Reshaping a minibinder for a MarR family regulator

The starting design is a 90-residue minibinder that lays two helices against a DNA-binding MarR family transcriptional regulator from Actinomycetes. All structures and binding effects here are computed predictions, and experiments might show otherwise.

Target sequence: MALDERRTAAYFALLEASGLLQQLMEDQLRRDGELSYLQFFLLARLAEAPQGSMRMTDLADTLLHSRSGLSYQASKLESAGLLRREPSPDDERSVTAVITDQGRAKLADVLPGHVALVQEGMFDALDDRQADTLADALDSVRNRLRALAPSSAERRRNRS

Starting binder: MSRAKQLYYEIQSLGYRMEREKLEADKRLYDIFEAEGLSDKEVNRRVEEASNRVSKEIRRKYAEPFRKLNEALEEQLEEDRRNGGSGRRR

Folding the sequences together gives this model.
């Protein structure tokens, strides 16, 4: 079945809204913390992880980014003192990234502006029912797309 | 770091934890259905359906922790506004 007007509108709106939000976030993160979009989400993922640490391969899978591209951004953050990298305890051939106190402070500097942008850009346009419906719908779409995509996590599982 | 910044940090960390829990649940669902010897297509279909239900349950589980932190943040921001917006003493 071809897309009807409702599905066409939702599809194009999702693509454009995602791109616009990312551009606005990039500007805000650069202004408030001298961070790129990817650097911010790399630090944020580390900050929530146990002991502030995560294997680089798991970070790449979670952030849906290439390992080489993520490794490059991690080296920039390490040079700035915002994270450090070390051999993984379970497998010395793999690398674990660990957020530093300076990295946590940098996140704290950018988070109020980041949250304000997300609230204003997305959720001020919606009432509570629309926000609940959006959360349910996007969870379902993401879960479907993960089932269809040959992700790095799915490839790792298929190799074992 | 200010109390408001600490609360923003904690709320953001909680959100990433919730999303990570969804991902870990998916990994366990794949293990379960693959152990049943189903085709890849059938495993994917079953995981997708179970994952939708589990994701909603996880989001509901996190509602109370989010509510508490957001209430604390709103109170802190209101306090900060009063102190910063009325710098004259009385």
């Amino acid at each position: 079945m071809a897309l009807d007007e409702r599905r066409t509108a939702a599809y194009f709106a999702l693509l454009e809204a995602s791109g616009l939000l990312q551009q606005l976030m990039e500007d805000q993160l650069r202004r408030d913390g001298e961070l790129s979009y990817l650097q911010f989400f790399l630090l944020a993922r580390l900050a929530e992880a146990p002991q502030g640490s995560m294997r680089m391969t798991d970070l790449a899978d979670t952030l849906l980014h290439s390992r080489s591209g993520l490794s490059y951004q991690a080296s920039k953050l390490e040079s700035a003192g915002l994270l450090r990298r070390e051999p993984s305890p379970d497998d010395e051939r793999s690398v674990t990234a660990v957020i530093t106190d300076q990295g946590r402070a940098k996140l704290a500097d950018v988070l109020p502006g980041h949250v304000a942008l997300v609230q204003e850009g997305m959720f001020d346009a919606l009432d509570d029912r629309q926000a609940d419906t959006l959360a349910d719908a996007l969870d379902s779409v993401r879960n479907r797309l993960r089932a269809l995509a040959p992700s790095s996590a799915e490839r790792r599982r298929n190799r074992s | 770091m200010s109390r408001a910044k600490q609360l923003y940090y904690e709320i953001q960390s909680l959100g990433y934890r919730m999303e990570r829990e969804k991902l870990e649940a998916d990994k366990r669902l794949y293990d379960i259905f693959e152990a049943e010897g189903l085709s890849d297509k059938e495993v994917n279909r079953r995981v997708e359906e179970a994952s939708n239900r589990v994701s909603k349950e996880i989001r509901r589980k996190y509602a109370e922790p989010f509510r508490k932190l957001n209430e604390a943040l709103e109170e802190q921001l209101e306090e900060d506004r009063r102190n910063g917006g009325s710098g004259r003493r009385r």

The binder's first helix sets Tyr8, Tyr9 and Gln12 against a nonpolar patch around target Leu111, while its Tyr16 and Arg20 reach target Glu48. The second helix makes salt bridges and hydrogen bonds along the target from Asp136 to Arg144. Every substitution below is in the binder.

1. Gln12Phe ranks higher than the starting design and becomes the current lead. Glutamine touches only Leu111 on the target, whereas phenylalanine also reaches Phe40, Ala44 and His114. The gain probably comes from burying a hydrophobic side chain in this largely nonpolar pocket.

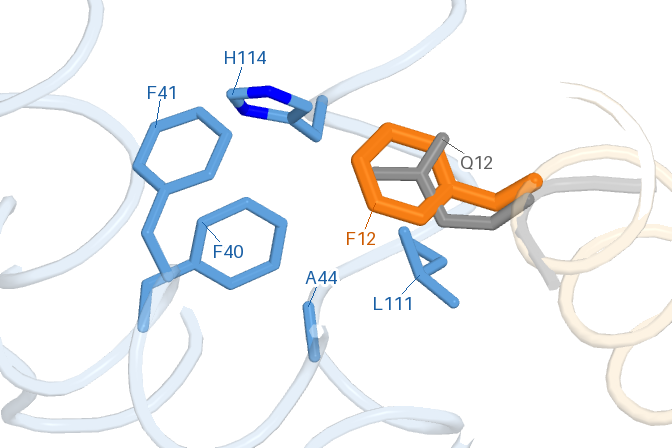
Gln12Phe, with the old side chain in gray, the new in orange, and target residues including Phe40, Leu111 and His114 in blue. Throughout, dashed lines are the polar contacts of just the one model drawn; only those that persist from model to model count as bonds in the text.

2. Phe12Arg/Lys22Met/Leu23Asp comes out far behind in the prediction. The binder cannot be placed reliably, so its new contacts are unknown. Forcing a charge into the nonpolar pocket is a plausible cause, although Met22 also cannot keep lysine's salt bridge to target Asp139.

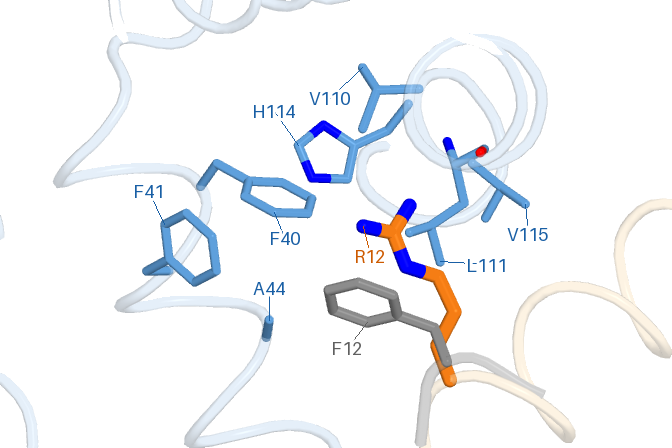
Phe12Arg, overlaid on the earlier design's pose, near target Phe40, Leu111 and His114.

3. Asp31Glu/Ser51Asn is predicted to be harmless but brings no gain, and the current lead stands. Neither acid at binder position 31 engages the target steadily, and position 51 exchanges a hydrogen bond to target Asn143 for packing against it.

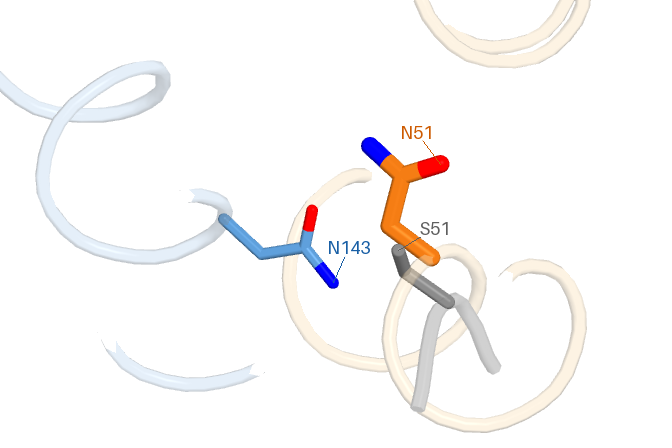
Ser51Asn beside target Asn143.

4. For Lys22Gln/Asp26Glu/Glu48Tyr, the predicted effect is negative. Gln22 trades a salt bridge with target Asp139 for a hydrogen bond to target Arg142. Binder Tyr48 rests on target Asn143 and Arg144 but cannot pair with the arginine's charge. Since Glu26 preserves the bridge to target Arg146, the other substitutions are likelier causes.

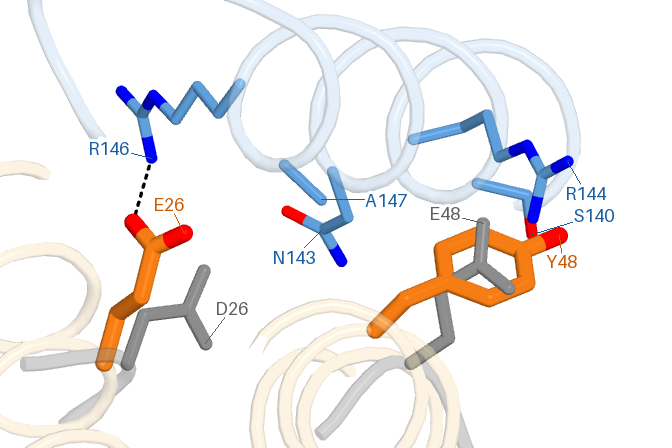
Glu48Tyr and Asp26Glu near target Asn143, Arg144 and Arg146.

5. Arg20Gly/Glu48Asp ranks about level with the current lead and is set aside. Binder Asp48 still pairs with target Arg144. Glycine gives up the salt bridge to target Glu48, but binder Arg17 takes it over, which may offset the loss.

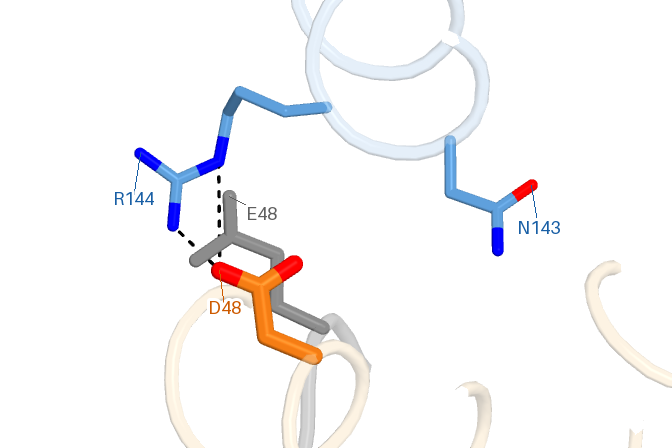
Glu48Asp beside target Asn143 and Arg144.

6. Glu19Asn/Lys56Ala is predicted to be harmful. Asn19 only grazes target Arg142, formerly a salt-bridge partner, and Ala56 loses both packing and charge pairing with target Asp136. Binder Tyr9 also parts from target Arg104, so the cost cannot be assigned to one contact.

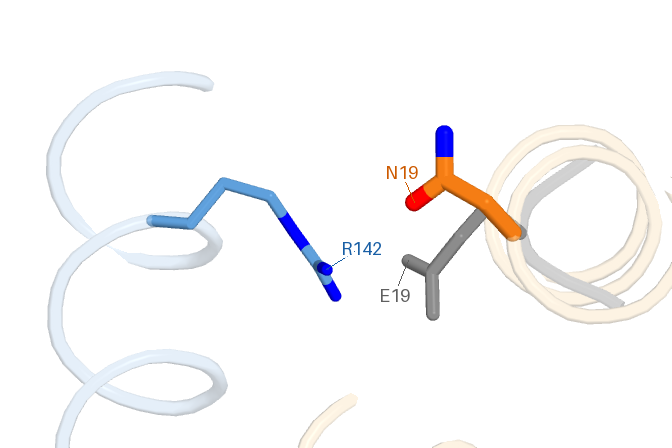
Glu19Asn beside target Arg142.

7. Tyr16Ile/Asp26Glu comes out ahead in the prediction, and both substitutions are carried forward. The smaller Ile16 stays on target Ala44 and Glu48 while releasing target Phe41 and Arg45, and binder Arg17 now forms a salt bridge with that glutamate. Glu26 drifts to the edge of target Arg146. A better fit around position 16 may explain the gain, though neither substitution is tested alone.

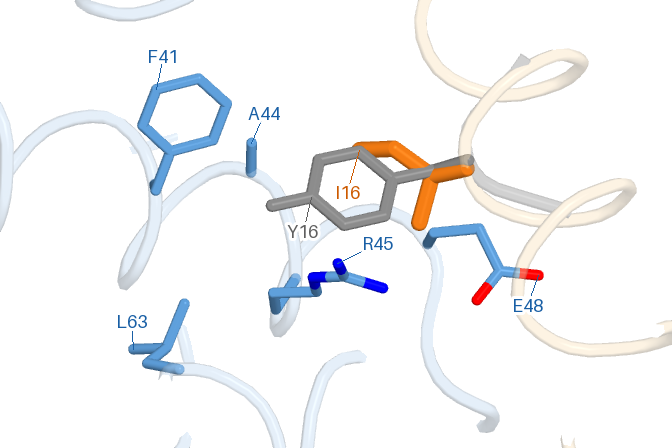
Tyr16Ile among target Phe41, Ala44, Arg45 and Glu48.

8. With Arg17Tyr/Glu34Leu, the design ranks lower. Tyr17 still lies against target Glu48 but offers no opposite charge, and Leu34 abandons the salt bridge to target Arg156. Packing alone may be a poor replacement for the charge at position 17, although the two effects are not separated.

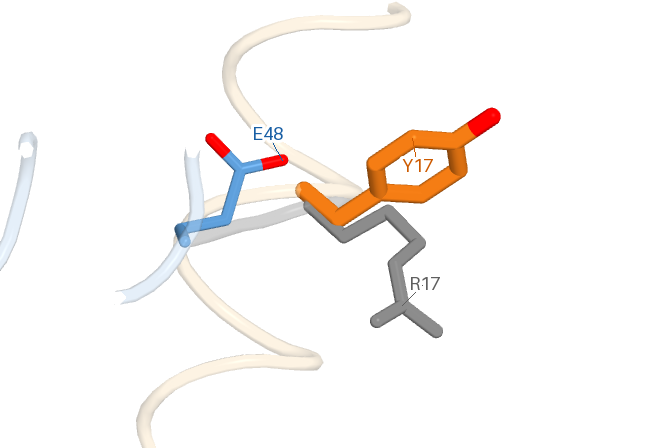
Arg17Tyr beside target Glu48.

9. Ser55Thr leaves the ranking essentially unchanged and is not adopted here. Serine and threonine both merely brush the target near Asp139 and Asn143, so the added methyl group apparently finds little to pack against.

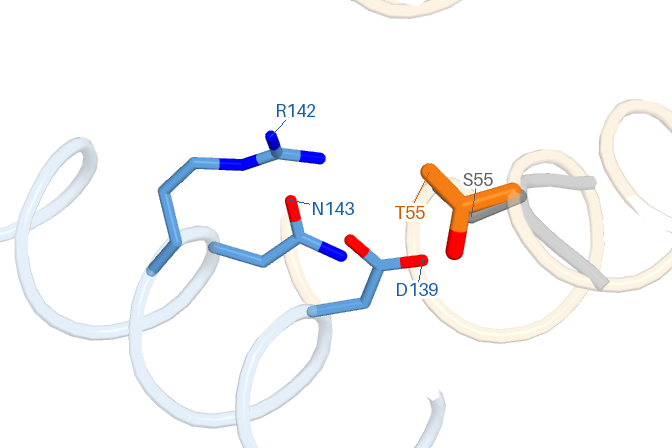
Ser55Thr near target Asp139, Arg142 and Asn143.

10. The predicted effect of Glu19Phe/Asp31Ser is neutral, and neither is kept. Phe19 leans on target Arg142 in place of a salt bridge, but also removes a negative charge near target Asp139, and these effects may cancel. Ser31 drops a bridge to target Arg159.

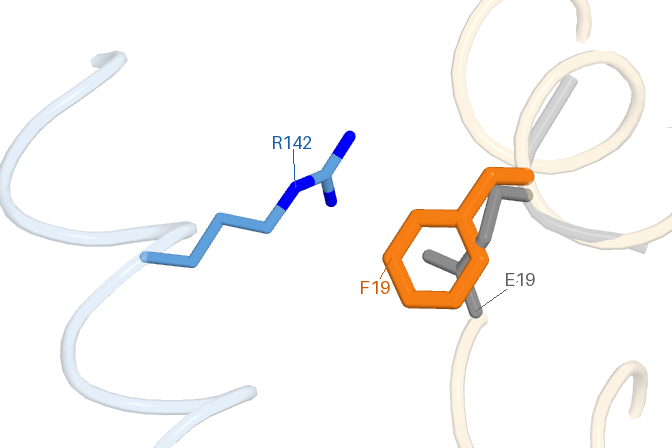
Glu19Phe beside target Arg142.

11. Lys27Asp ranks alongside the current lead without replacing it. Packing and a backbone hydrogen bond with target Arg159 give way to a glancing contact with target Arg156, suggesting that this part of the interface contributes little.

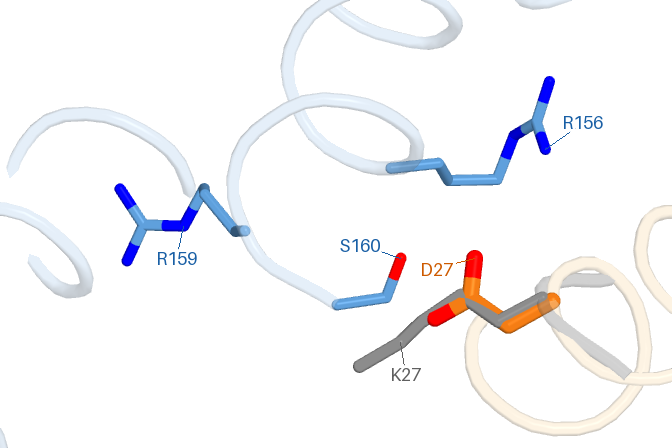
Lys27Asp near target Arg156, Arg159 and Ser160.

12. Tyr9Glu/Glu34Phe comes out even in the prediction and is not retained. Glu9 loses much of tyrosine's packing but still touches target Leu111 and gains a possibly compensating salt bridge to target Arg104. Phe34 forfeits the bridge to target Arg156, which therefore seems dispensable.

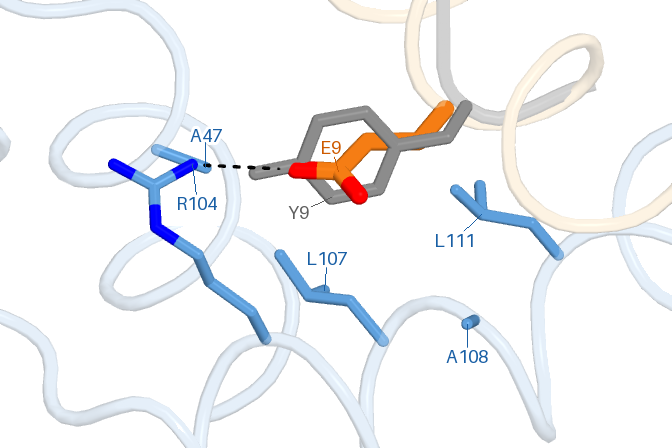
Tyr9Glu near target Arg104, Leu107, Ala108 and Leu111.

13. Arg20Leu is predicted to be harmless, though the current lead stays. Leucine settles against target Arg45 instead of pairing with target Glu48. Binder Arg17 still pairs with that glutamate, perhaps making Arg20 redundant.

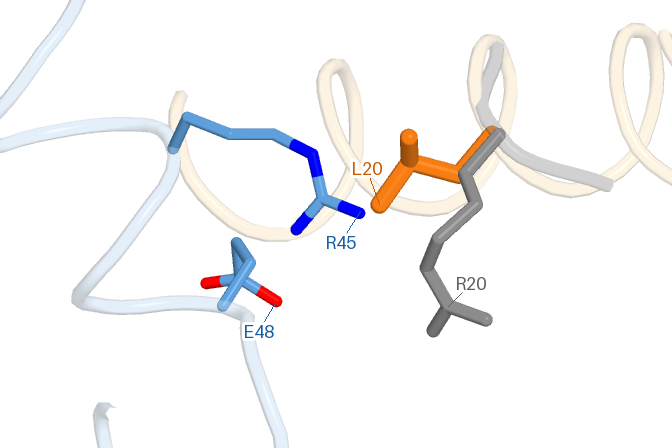
Arg20Leu near target Arg45 and Glu48.

14. Lys27Glu makes no appreciable difference to the ranking and is left behind. Glutamate remains against target Arg159, with a salt bridge replacing the backbone hydrogen bond. Even a complementary charge brings no predicted benefit at this end of the target.

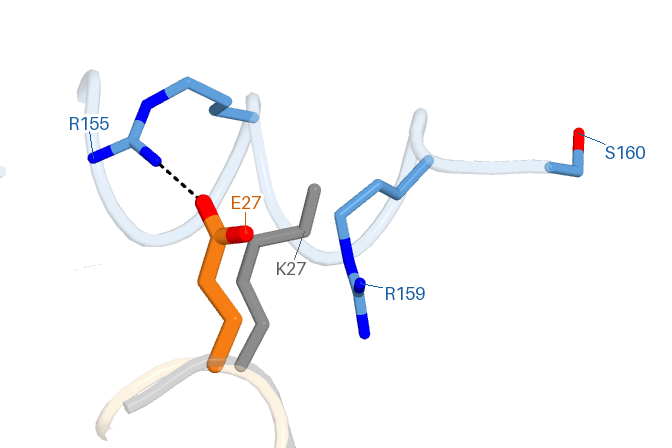
Lys27Glu near target Arg155, Arg159 and Ser160.

15. For Tyr8Trp/Arg17Asn, the predicted effect is strongly negative. Trp8 touches target Pro112 and Val115 as tyrosine does, while Asn17 reduces the salt bridge with target Glu48 to a hydrogen bond. Binder Lys5, Tyr9 and Phe12 each lose some packing. The lost charge or the bulkier ring could be responsible, but the contacts do not fully explain so large a drop.

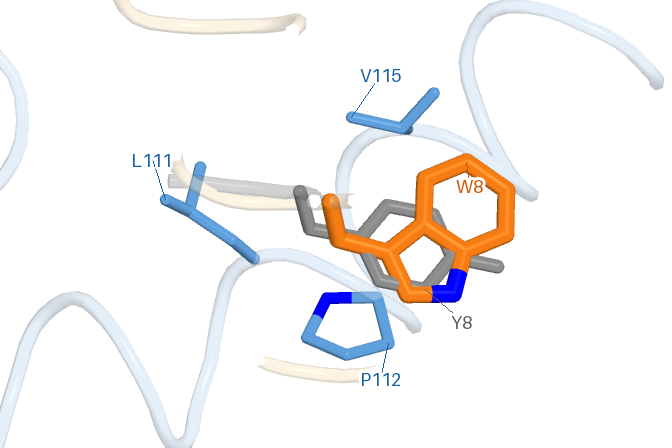
Tyr8Trp near target Leu111, Pro112 and Val115.

16. Ser13Leu/Glu19Gln/Ser55Thr is predicted to be helpful, and all three enter the current lead. Where serine scarcely reaches target Glu48, Leu13 packs against it and target Ala47. Gln19 sheds both the bridge to target Arg142 and the repulsion from target Asp139. Thr55 remains peripheral and is neutral alone in design 9, so the gain probably arises at position 13, 19 or both.

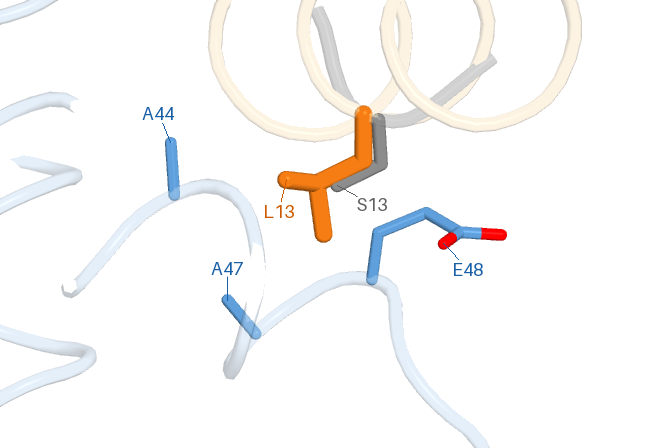
Ser13Leu near target Ala44, Ala47 and Glu48.

17. Phe12Val/Glu26His/Arg59Asn ranks about the same and is not taken up. Val12 retains only target Leu111, and His26 touches target Arg146 without a salt bridge. Asn59 replaces bridges to target Asp132 and Asp136 with a hydrogen bond to target Asp139. New contacts from binder Gln19 and Leu23 may compensate, but why these losses are tolerated is unclear.

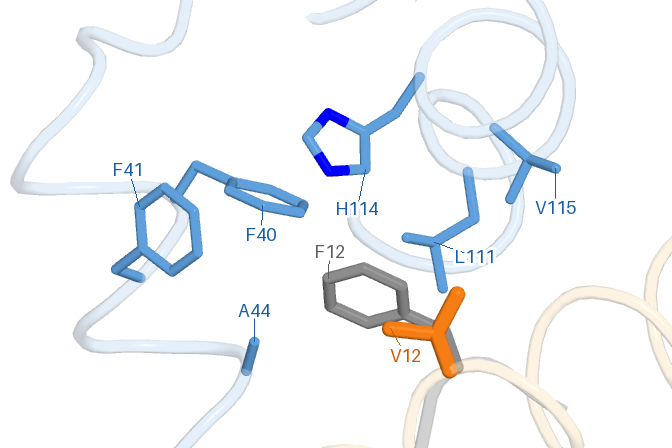
Phe12Val among target Phe40, Ala44, Leu111 and His114.

The best overall is design 16, which ranks far higher than the start and carries Gln12Phe/Ser13Leu/Tyr16Ile/Glu19Gln/Asp26Glu/Ser55Thr.

Final binder: MSRAKQLYYEIFLLGIRMQREKLEAEKRLYDIFEAEGLSDKEVNRRVEEASNRVTKEIRRKYAEPFRKLNEALEEQLEEDRRNGGSGRRR

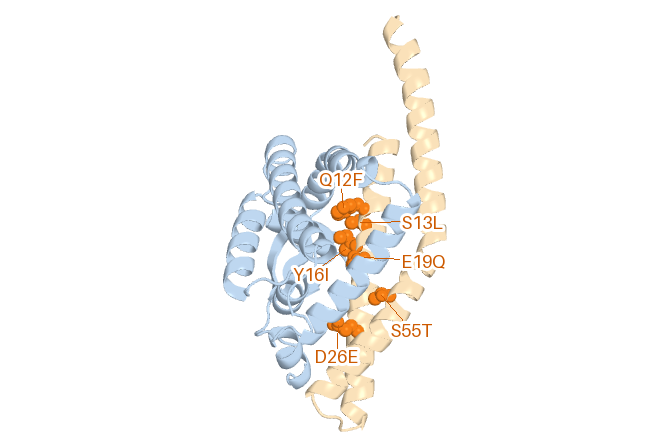
The final complex, with the target in pale blue, the binder in pale orange, and side chains that differ from the start as orange spheres.

Against this target, the predictions favor a hydrophobic face on the binder's first helix. The clearest case is Phe12, against target Phe40, Leu111 and His114, although valine is tolerated in one combination. Leu13 and Ile16, each introduced alongside other substitutions, extend this face over target Ala44 and Ala47, while Tyr8 covers target Pro112 and Val115.

Around that face, the predictions appear to favor complementary charges: Arg17 for target Glu48 and, less certainly, Lys22 for target Asp139 and an acid at binder position 48 for target Arg144. Binder positions 20, 27, 31 and 55 accept the alternatives tried. The changes to avoid, all inferred from combined substitutions, are a positive charge at position 12, loss of the charge at position 17, and possibly tryptophan at position 8 or alanine at position 56.